User: How does a small helical protein grip a surface where leucine, isoleucine and aromatic side chains lie among charged ones? It has to cover the greasy parts without stranding a charge away from water. My target is ribosomal RNA large subunit methyltransferase H from a Candidatus Saccharibacteria bacterium.

Target sequence: MTITILSVGARPKAETATLLNDFLKRLPKHIRVNWQFIKHGNGTPEVSKQQEAELILRAIPAKTKVILLDEQGKQLSSPELARTVFGKADDVCFIIGGAYGVSKIVQDRAELVWSLGKLVYPHQLVRIIIAEQLYRAHSIHIGHPYHHA

Starting minibinder: QNGFEPMSLEEYERILRRAAAVIYREEKEEREEEGMEEEEIEEEMEELRPLLTAVEKELFREYAEWYNDRQ

The predicted pose of the binder on its target:
């Protein structure tokens, strides 16, 4: 299975990239994690979000479950995340929006909207949290029988 | 089960602490490169520090609960 993470903003610096890999390298080889970094928009919030939406929608892989990160979304327990991501062999695409979030057209494309909480996090921290949550969700998935829950 | 060996609590905590330190440094360096006043940088970094601590504590607490309950 392939997990794609579309993240608006610059590529991580070397040390941050190493930290992301510290979690993700522990995933088995048949689970591939593919980061794509989307150029942030410019101008007013609405113009910026529209520019980003065009790039995001083009980058979403075919036939993938789209999970949007948004503070207005649903908070998920680690077992819920494990079932959502690893419960089926479907490919998954996470979207981390820019400074103003995402436009409605991106929101409407999402099958699930996931909240990490109500606080505003630095972008690199959001990326690290997702890497950690994928590691934990996978650990729960293979450490517990989820096939009938 | 399945030969699975999760990260020890010590290793997991070490990675989280390193992540917090790296983010703190990168956020500070970015503000310095933008030419922000030293006093303003200190104020913003003092706001960031408790956020990083809270995230580290929450993630560790949830992982430790799972780690201790796994069988």
């Amino acid at each position: 299975m392939t997990i794609t993470i579309l993240s608006v903003g610059a590529r991580p610096k070397a040390e941050t990239a190493t930290l992301l890999n510290d979690f993700l390298k522990r995933l088995p080889k048949h689970i591939r994690v593919n980061w794509q970094f989307i150029k942030h928009g410019n101008g007013t919030p609405e113009v910026s979000k529209q520019q980003e939406a065009e790039l995001i929608l083009r980058a979403i892989p075919a036939k993938t479950k789209v999970i949007l990160l948004d503070e207005q979304g649903k908070q998920l327990s680690s077992p819920e995340l494990a079932r959502t991501v690893f419960g089926k062999a479907d490919d998954v695409c996470f979207i981390i929006g820019g400074a103003y979030g995402v436009s409605k057209i991106v929101q409407d494309r999402a099958e699930l909207v996931w909240s990490l909480g109500k606080l505003v996090y630095p972008h690199q921290l959001v990326r690290i949290i997702i890497a950690e949550q994928l590691y934990r969700a996978h650990s729960i998935h293979i450490g517990h029988p989820y096939h009938h829950a | 089960q399945n030969g699975f060996e999760p990260m020890s609590l010590e290793e997991y905590e070490r990675i989280l602490r390193r992540a917090a330190a790296v983010i703190y440094r990168e956020e500070k360096e970015e503000r310095e490169e933008e030419g922000m006043e030293e006093e303003e940088i200190e104020e913003e970094m003092e706001e960031l520090r408790p956020l990083l601590t809270a995230v580290e504590k929450e993630l560790f607490r949830e992982y430790a609960e799972w780690y201790n309950d796994r069988q």

Reply: This 71-residue binder presents an N-terminal loop and two helices to a mostly helical site. Every structure and binding effect here comes from computational prediction, with nothing measured. Each step is compared with the parent, the best design so far.

User: What does L51I/E62F do, in helix 2?

Reply: Predicted binding is essentially unchanged, so the parent stays. Binder L51 lies against target L119 and Y121, while isoleucine keeps only Y121. Binder F62 gives up glutamate's salt bridge to target R136 and hardly reaches it. That bridge appears dispensable in this setting.

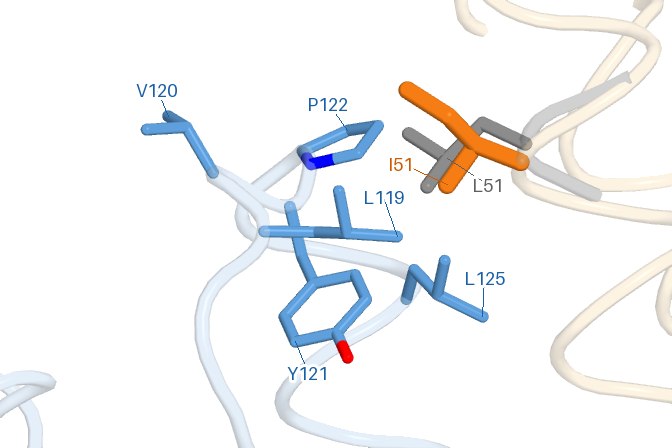
L51I beside target L119, Y121 and P122, with the old side chain gray, the new one orange and target residues blue. These views use one predicted model apiece and draw its polar contacts as dashes; the description keeps to bonds found in a majority of the models.

User: And P6W/L51Y/R70L?

Reply: The predicted effect is negative. Binder Y51 spreads across the target loop from L119 to P122 and hydrogen-bonds to its backbone. W6, replacing a proline that grazed target Y135, meets target S139, and position 70 has no lasting contact either way. Binder Y63 loses its packing against target R136, but the contacts give no clear explanation.

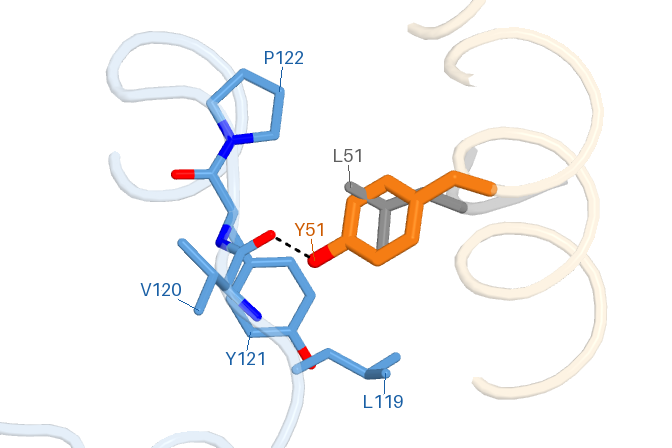
L51Y with target L119, V120, Y121 and P122.

User: How about V22L/L48I, one substitution in each helix?

Reply: Predicted binding is weaker. Binder position 22 still meets target E15 and L19, and position 48 still meets target P122. Elsewhere, binder I15 loses target D22 and binder L51 loses target Y121, so the altered shapes may disturb how the helices sit.

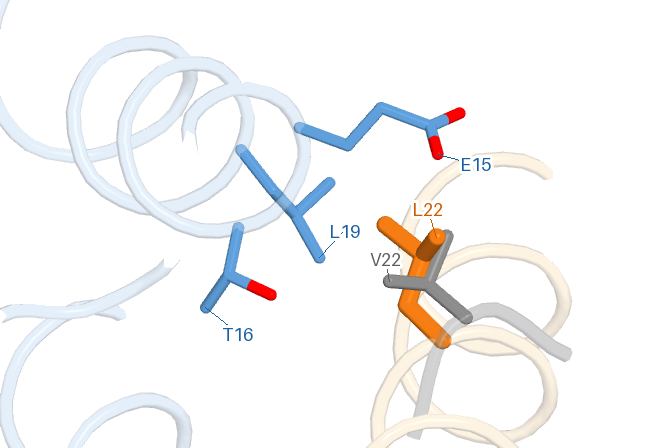
V22L near target E15, T16 and L19.

User: What happens with E11M/E26L/E62F?

Reply: It is predicted to impair binding severely, leaving no reliable bound arrangement. In the parent, binder E11 pairs with target R26, and binder E26 rests on target K13 while hydrogen-bonding to T16. Hydrophobic replacements can supply neither bond. Since E62F was tolerated earlier, suspicion falls on the other two.

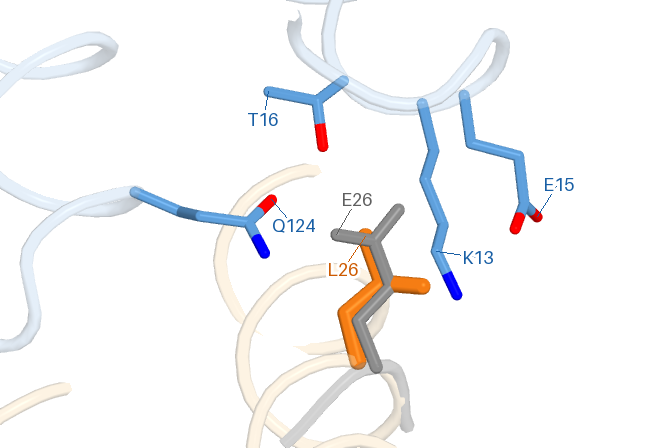
E26L among target K13, E15, T16 and Q124.

User: What about E26N/E62Y?

Reply: Here the predicted effect is negative. Binder N26 keeps the hydrogen bond to target T16 and adds one to Q124, but leaves K13, perhaps because asparagine is shorter. Binder Y62 cannot form the salt bridge to target R136. Either substitution could be responsible.

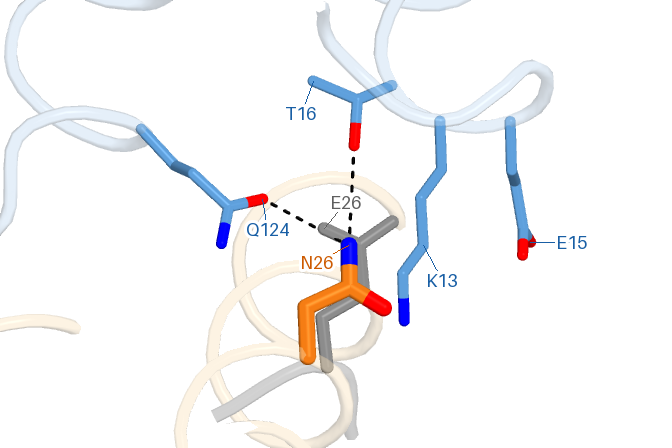
E26N alongside target K13, T16 and Q124.

User: How does R18S/L52E/Y63D fare?

Reply: Predicted binding is much weaker, and the binder finds no dependable placement. Binder R18 had paired with target D22 and covered L19, binder L52 had touched target L125, and binder Y63 had lain against target Y135 and R136. Removing that packing while putting carboxylates beside nonpolar surface is plausibly costly.

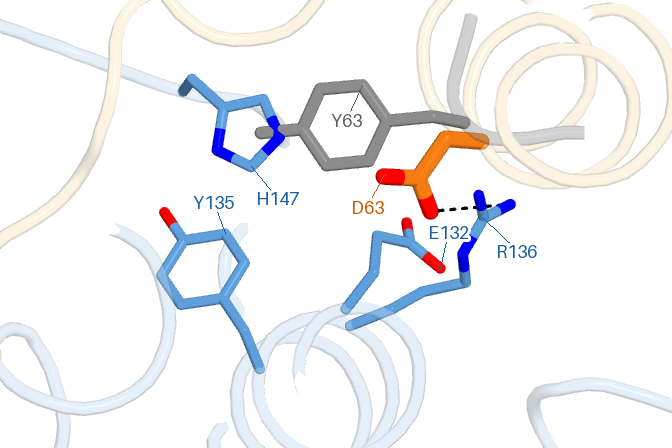
Y63D near target E132, Y135 and R136.

User: And Y63F/R70W, toward the C-terminus?

Reply: This pair is predicted to improve binding and becomes the parent. Binder F63 retains the packing against target Y135 and R136 without a hydroxyl. W70 settles against target G143, where arginine had no stable partner, and binder F4 now reaches G143 too. Glycine leaves backbone exposed for a flat ring to cover, which may help, though the two substitutions cannot be separated.

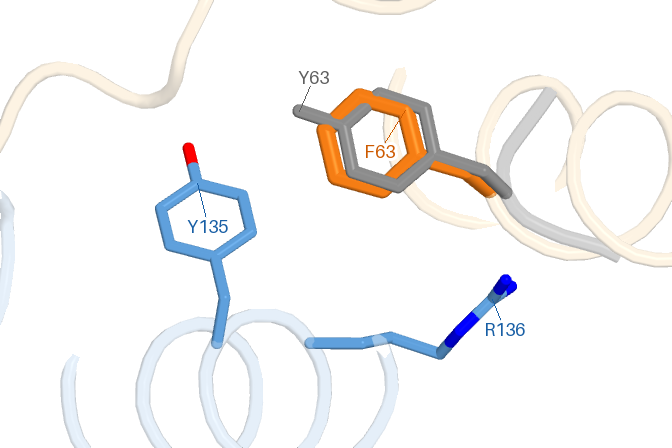
Y63F with target Y135 and R136.

User: What comes of A19R/L59M?

Reply: The predicted effect is strongly negative, with no trustworthy complex. Binder A19 sits against target L19 and I128, a nonpolar spot that probably cannot house a long, charged arginine. Binder L59 had a backbone-mediated hydrogen bond with target R136, and this step cannot reveal what methionine does there.

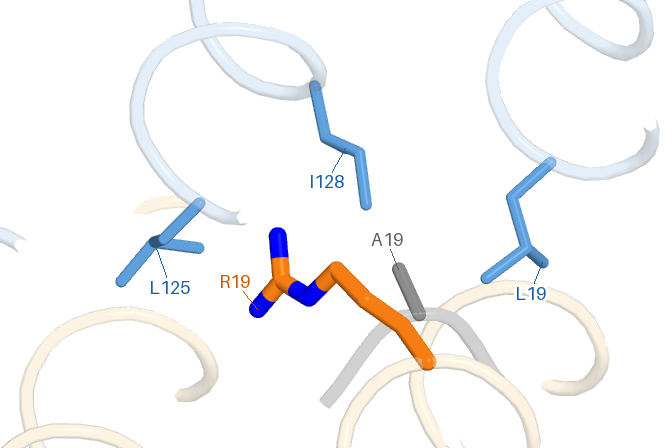
A19R facing target L19, L125 and I128.

User: And E11W/A19W, both in helix 1?

Reply: Again predicted binding is far weaker, and the binder's position is uncertain. Tryptophan at 11 cannot make the salt bridge to target R26. At 19 it suits the greasy character of target L19 and I128, but is probably too large for a space alanine fills.

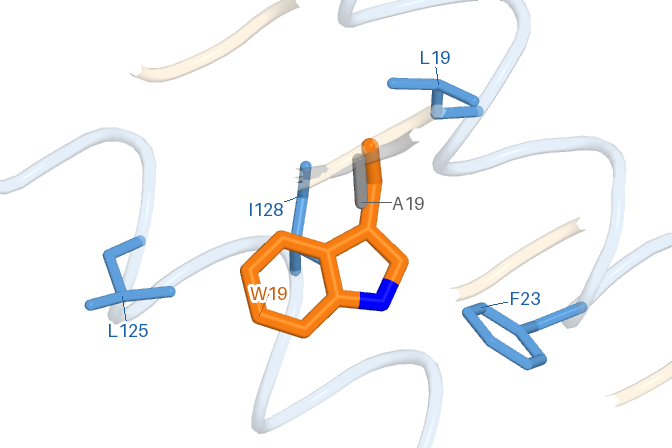
A19W amid target L19, F23, L125 and I128.

User: What does L59Q/E62D do?

Reply: It is predicted to impair binding. Binder Q59 hydrogen-bonds to target Q133 and R136, and D62 preserves the salt bridge to R136. However, binder F4 and W70 both lose target G143. The new polar bonding may not repay that loss, since polar groups must shed water to make it.

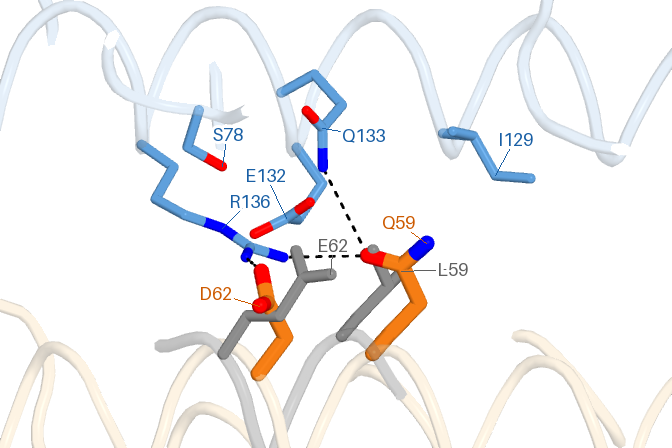
L59Q/E62D near target E132, Q133 and R136.

User: Suppose the change is P6A/I23A/V55G?

Reply: Predicted binding is much weaker. Binder I23 had covered target L125 and I128, and V55 had covered target Y121, L125 and I129. Alanine and glycine scarcely reach this patch, and binder L51 loses its hold on target L119 and Y121 too. Position 6 remains marginal. Lost hydrophobic burial is the likely cause, perhaps compounded by glycine loosening the helix.

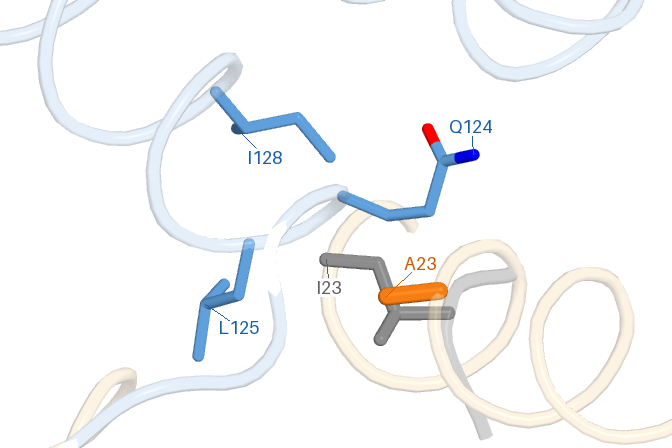
I23A opposite target Q124, L125 and I128.

User: What about Q1G/F63I?

Reply: The predicted effect is negative. Binder G1 loses glutamine's contact with target I142, while I63 keeps target R136 but drops Y135. Binder Y12 also loses its hydrogen bond to R136, although W70 gains target H144 and P145. A ring at 63 may span this surface better than a branched chain.

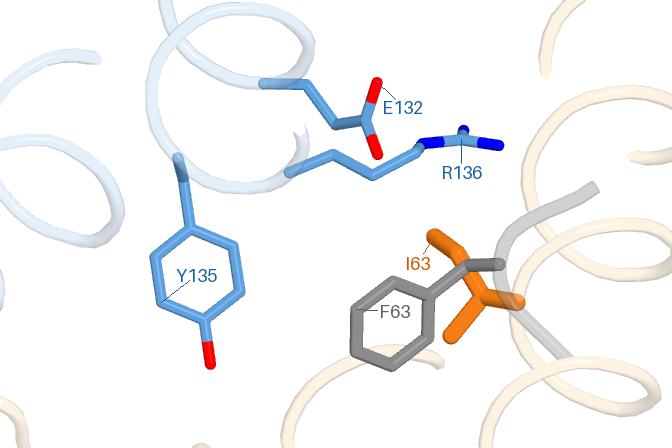
F63I near target E132, Y135 and R136.

User: How does Y12R/W66S turn out?

Reply: It is predicted to impair binding greatly, and the binder shifts on the target. Binder Y12 had packed against target F23 and E132 and hydrogen-bonded to E132 and R136. Arginine instead brings a positive charge close to R136. Binder S66 abandons target S139 and I140, which tryptophan covered. Repulsion and lost aromatic surface probably both matter.

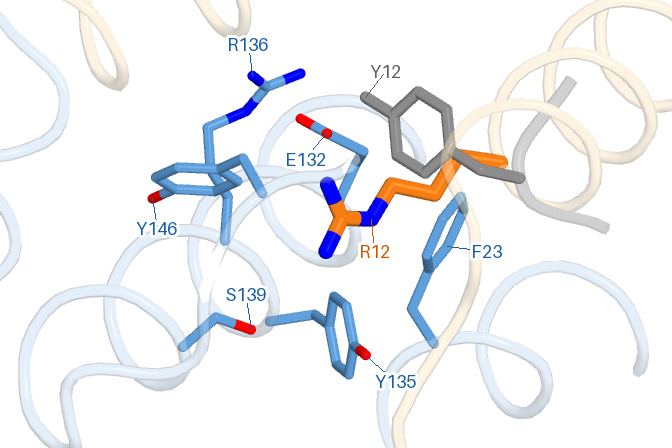
Y12R with target F23, E132, R136 and Y146.

User: And F4Y/A19R/E27R?

Reply: The predicted effect is heavily negative, with no credible docking. In the parent, binder F4 covers target S139, I142 and G143, and binder E27 touches target P122. Because A19R also appeared in an earlier collapse, it is the leading suspect, and little can be concluded about the other two.

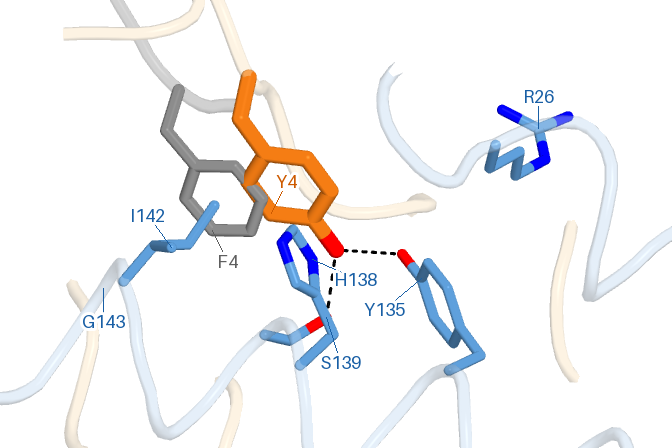
F4Y near target S139, I142 and G143.

User: What happens with F4L/E62L?

Reply: Predicted binding is far weaker. Binder L4 leaves target S139, I142 and G143 and only brushes R26 and H138. L62 exchanges the salt bridge for a backbone hydrogen bond with target R136, and binder F63 loses its packing there. As the bridge was expendable earlier, the missing ring at 4 seems the likelier cause.

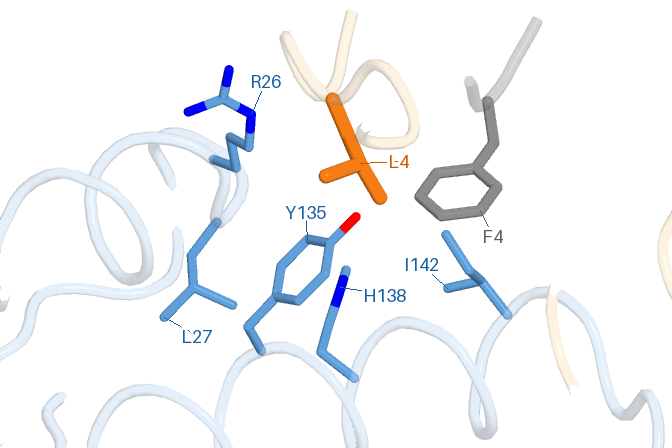
F4L near target R26, H138 and I142, with the old binder superimposed on the new pose.

User: How about E11L/L16F?

Reply: The predicted effect is large and negative. Binder F16 gains target I128, where leucine only skimmed F23, but L11 loses the salt bridge to target R26. Binder F4 also moves off target G143. Every hydrophobic replacement of E11 has accompanied a large predicted loss, suggesting that its charge matters, though it never changed alone.

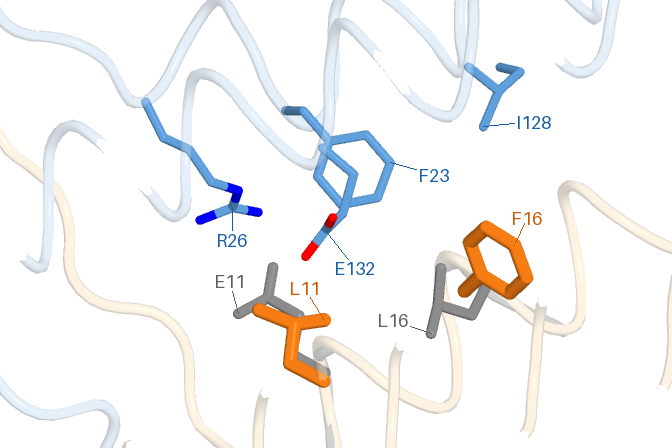
E11L/L16F with target F23, R26 and I128.

User: And A20M/I23V, in helix 1?

Reply: Predicted binding is stronger, so this becomes the parent. Binder A20 had no persistent contact, whereas methionine reaches target L125. V23 keeps L125 while giving up I128. A flexible nonpolar chain beside a slightly smaller neighbor may fit this patch better, but the credit belongs to the pair.

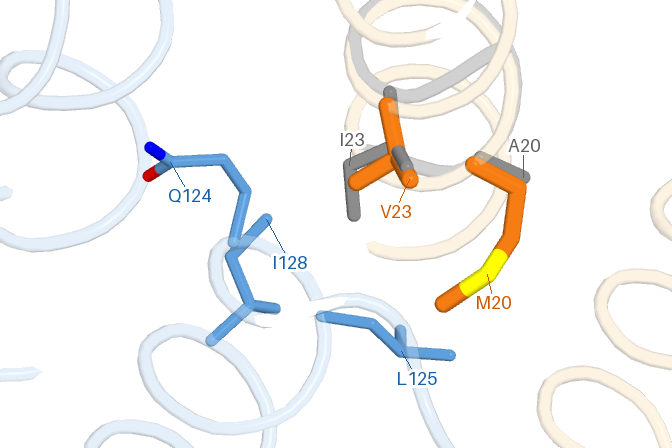
A20M/I23V facing target Q124, L125 and I128.

User: What does L48Q/V55L give?

Reply: It is predicted to impair binding sharply. Binder Q48 nearly loses target P122, against which leucine packed. L55 meets the same target residues as valine, Y121, L125 and I129, and binder F4 loses target G143. A polar group may suit the proline ring poorly, or the extra bulk at 55 may crowd the fit.

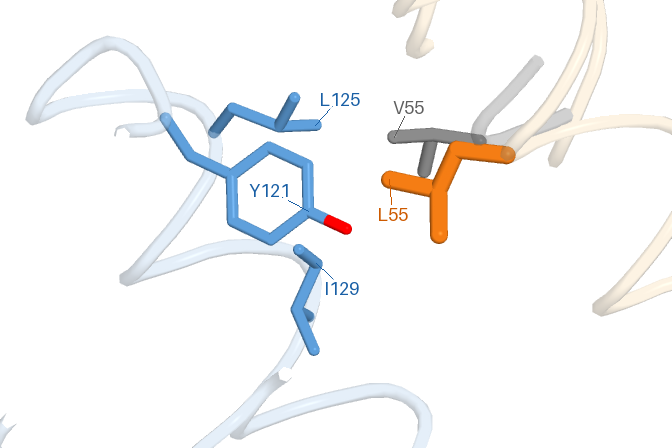
V55L against target Y121, L125 and I129.

User: And E26Q/L59M/F63Y?

Reply: The predicted effect is positive, and all three carry forward. Binder Q26 keeps glutamate's reach, resting on target K13 and hydrogen-bonding to T16 without a charge. M59 trades the backbone bond with target R136 for packing against E132. Restored Y63 packs against target Y135 and hydrogen-bonds to it. Binder L52 loses target L125 and V55 loses I129. No single substitution is isolated, but methionine's tolerance here further implicates A19R in the A19R/L59M result.

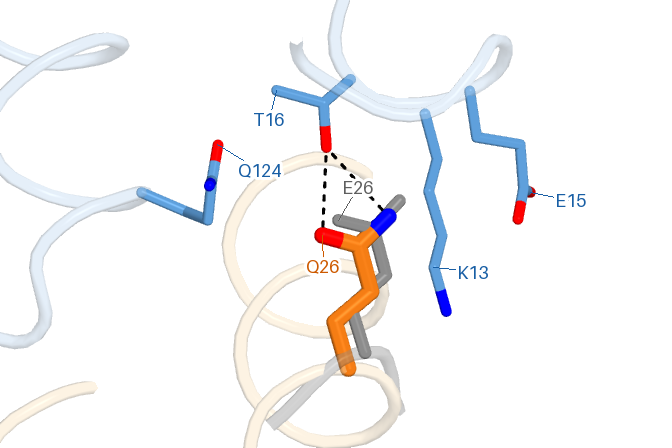
E26Q near target K13, E15, T16 and Q124.

User: Which design is best overall?

Reply: That last one, which differs from the start by A20M/I23V/E26Q/L59M/R70W. Its predicted binding is much stronger than the starting design's, and its interface is modelled with confidence, although binder W70 is no longer among the steady contacts.

Final sequence: QNGFEPMSLEEYERILRRAMAVVYRQEKEEREEEGMEEEEIEEEMEELRPLLTAVEKEMFREYAEWYNDWQ

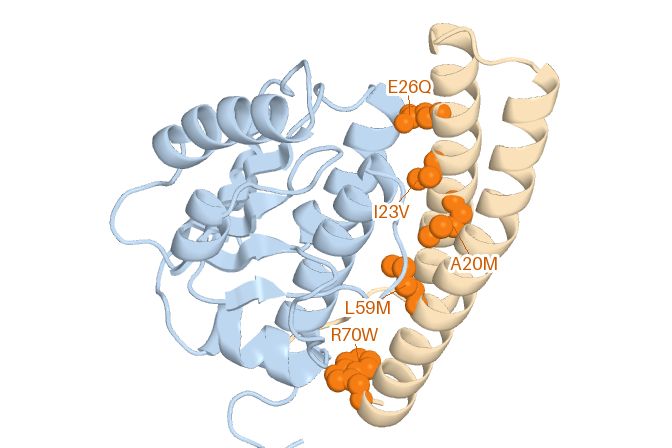
The whole final complex, with the target pale blue, the binder pale orange and side chains that differ from the start as orange spheres.

User: So what does this target want from a binder?

Reply: The predictions favor closely fitted nonpolar side chains over target L19, Y121, P122, L125 and I128. On the binder, that means a small A19, methionine at 20, valines at 22, 23 and 55, and leucines at 48 and 51. They also favor aromatics at binder positions 4, 12, 63 and 66, covering target F23, Y135, S139, I140 and I142, with methionine at 59 against target E132.

Around that packing, they favor an acid at binder 11 for target R26, and glutamine or glutamate at binder 26 to reach target K13 and T16. The salt bridge from binder E62 looks more negotiable.

They disfavor bulk or charge at binder 19, stripping 23 and 55 down to tiny residues, removing the rings, and placing a positive charge beside target R136. Since substitutions always came in groups, these preferences are inferences, and an added contact is no guarantee of stronger predicted binding.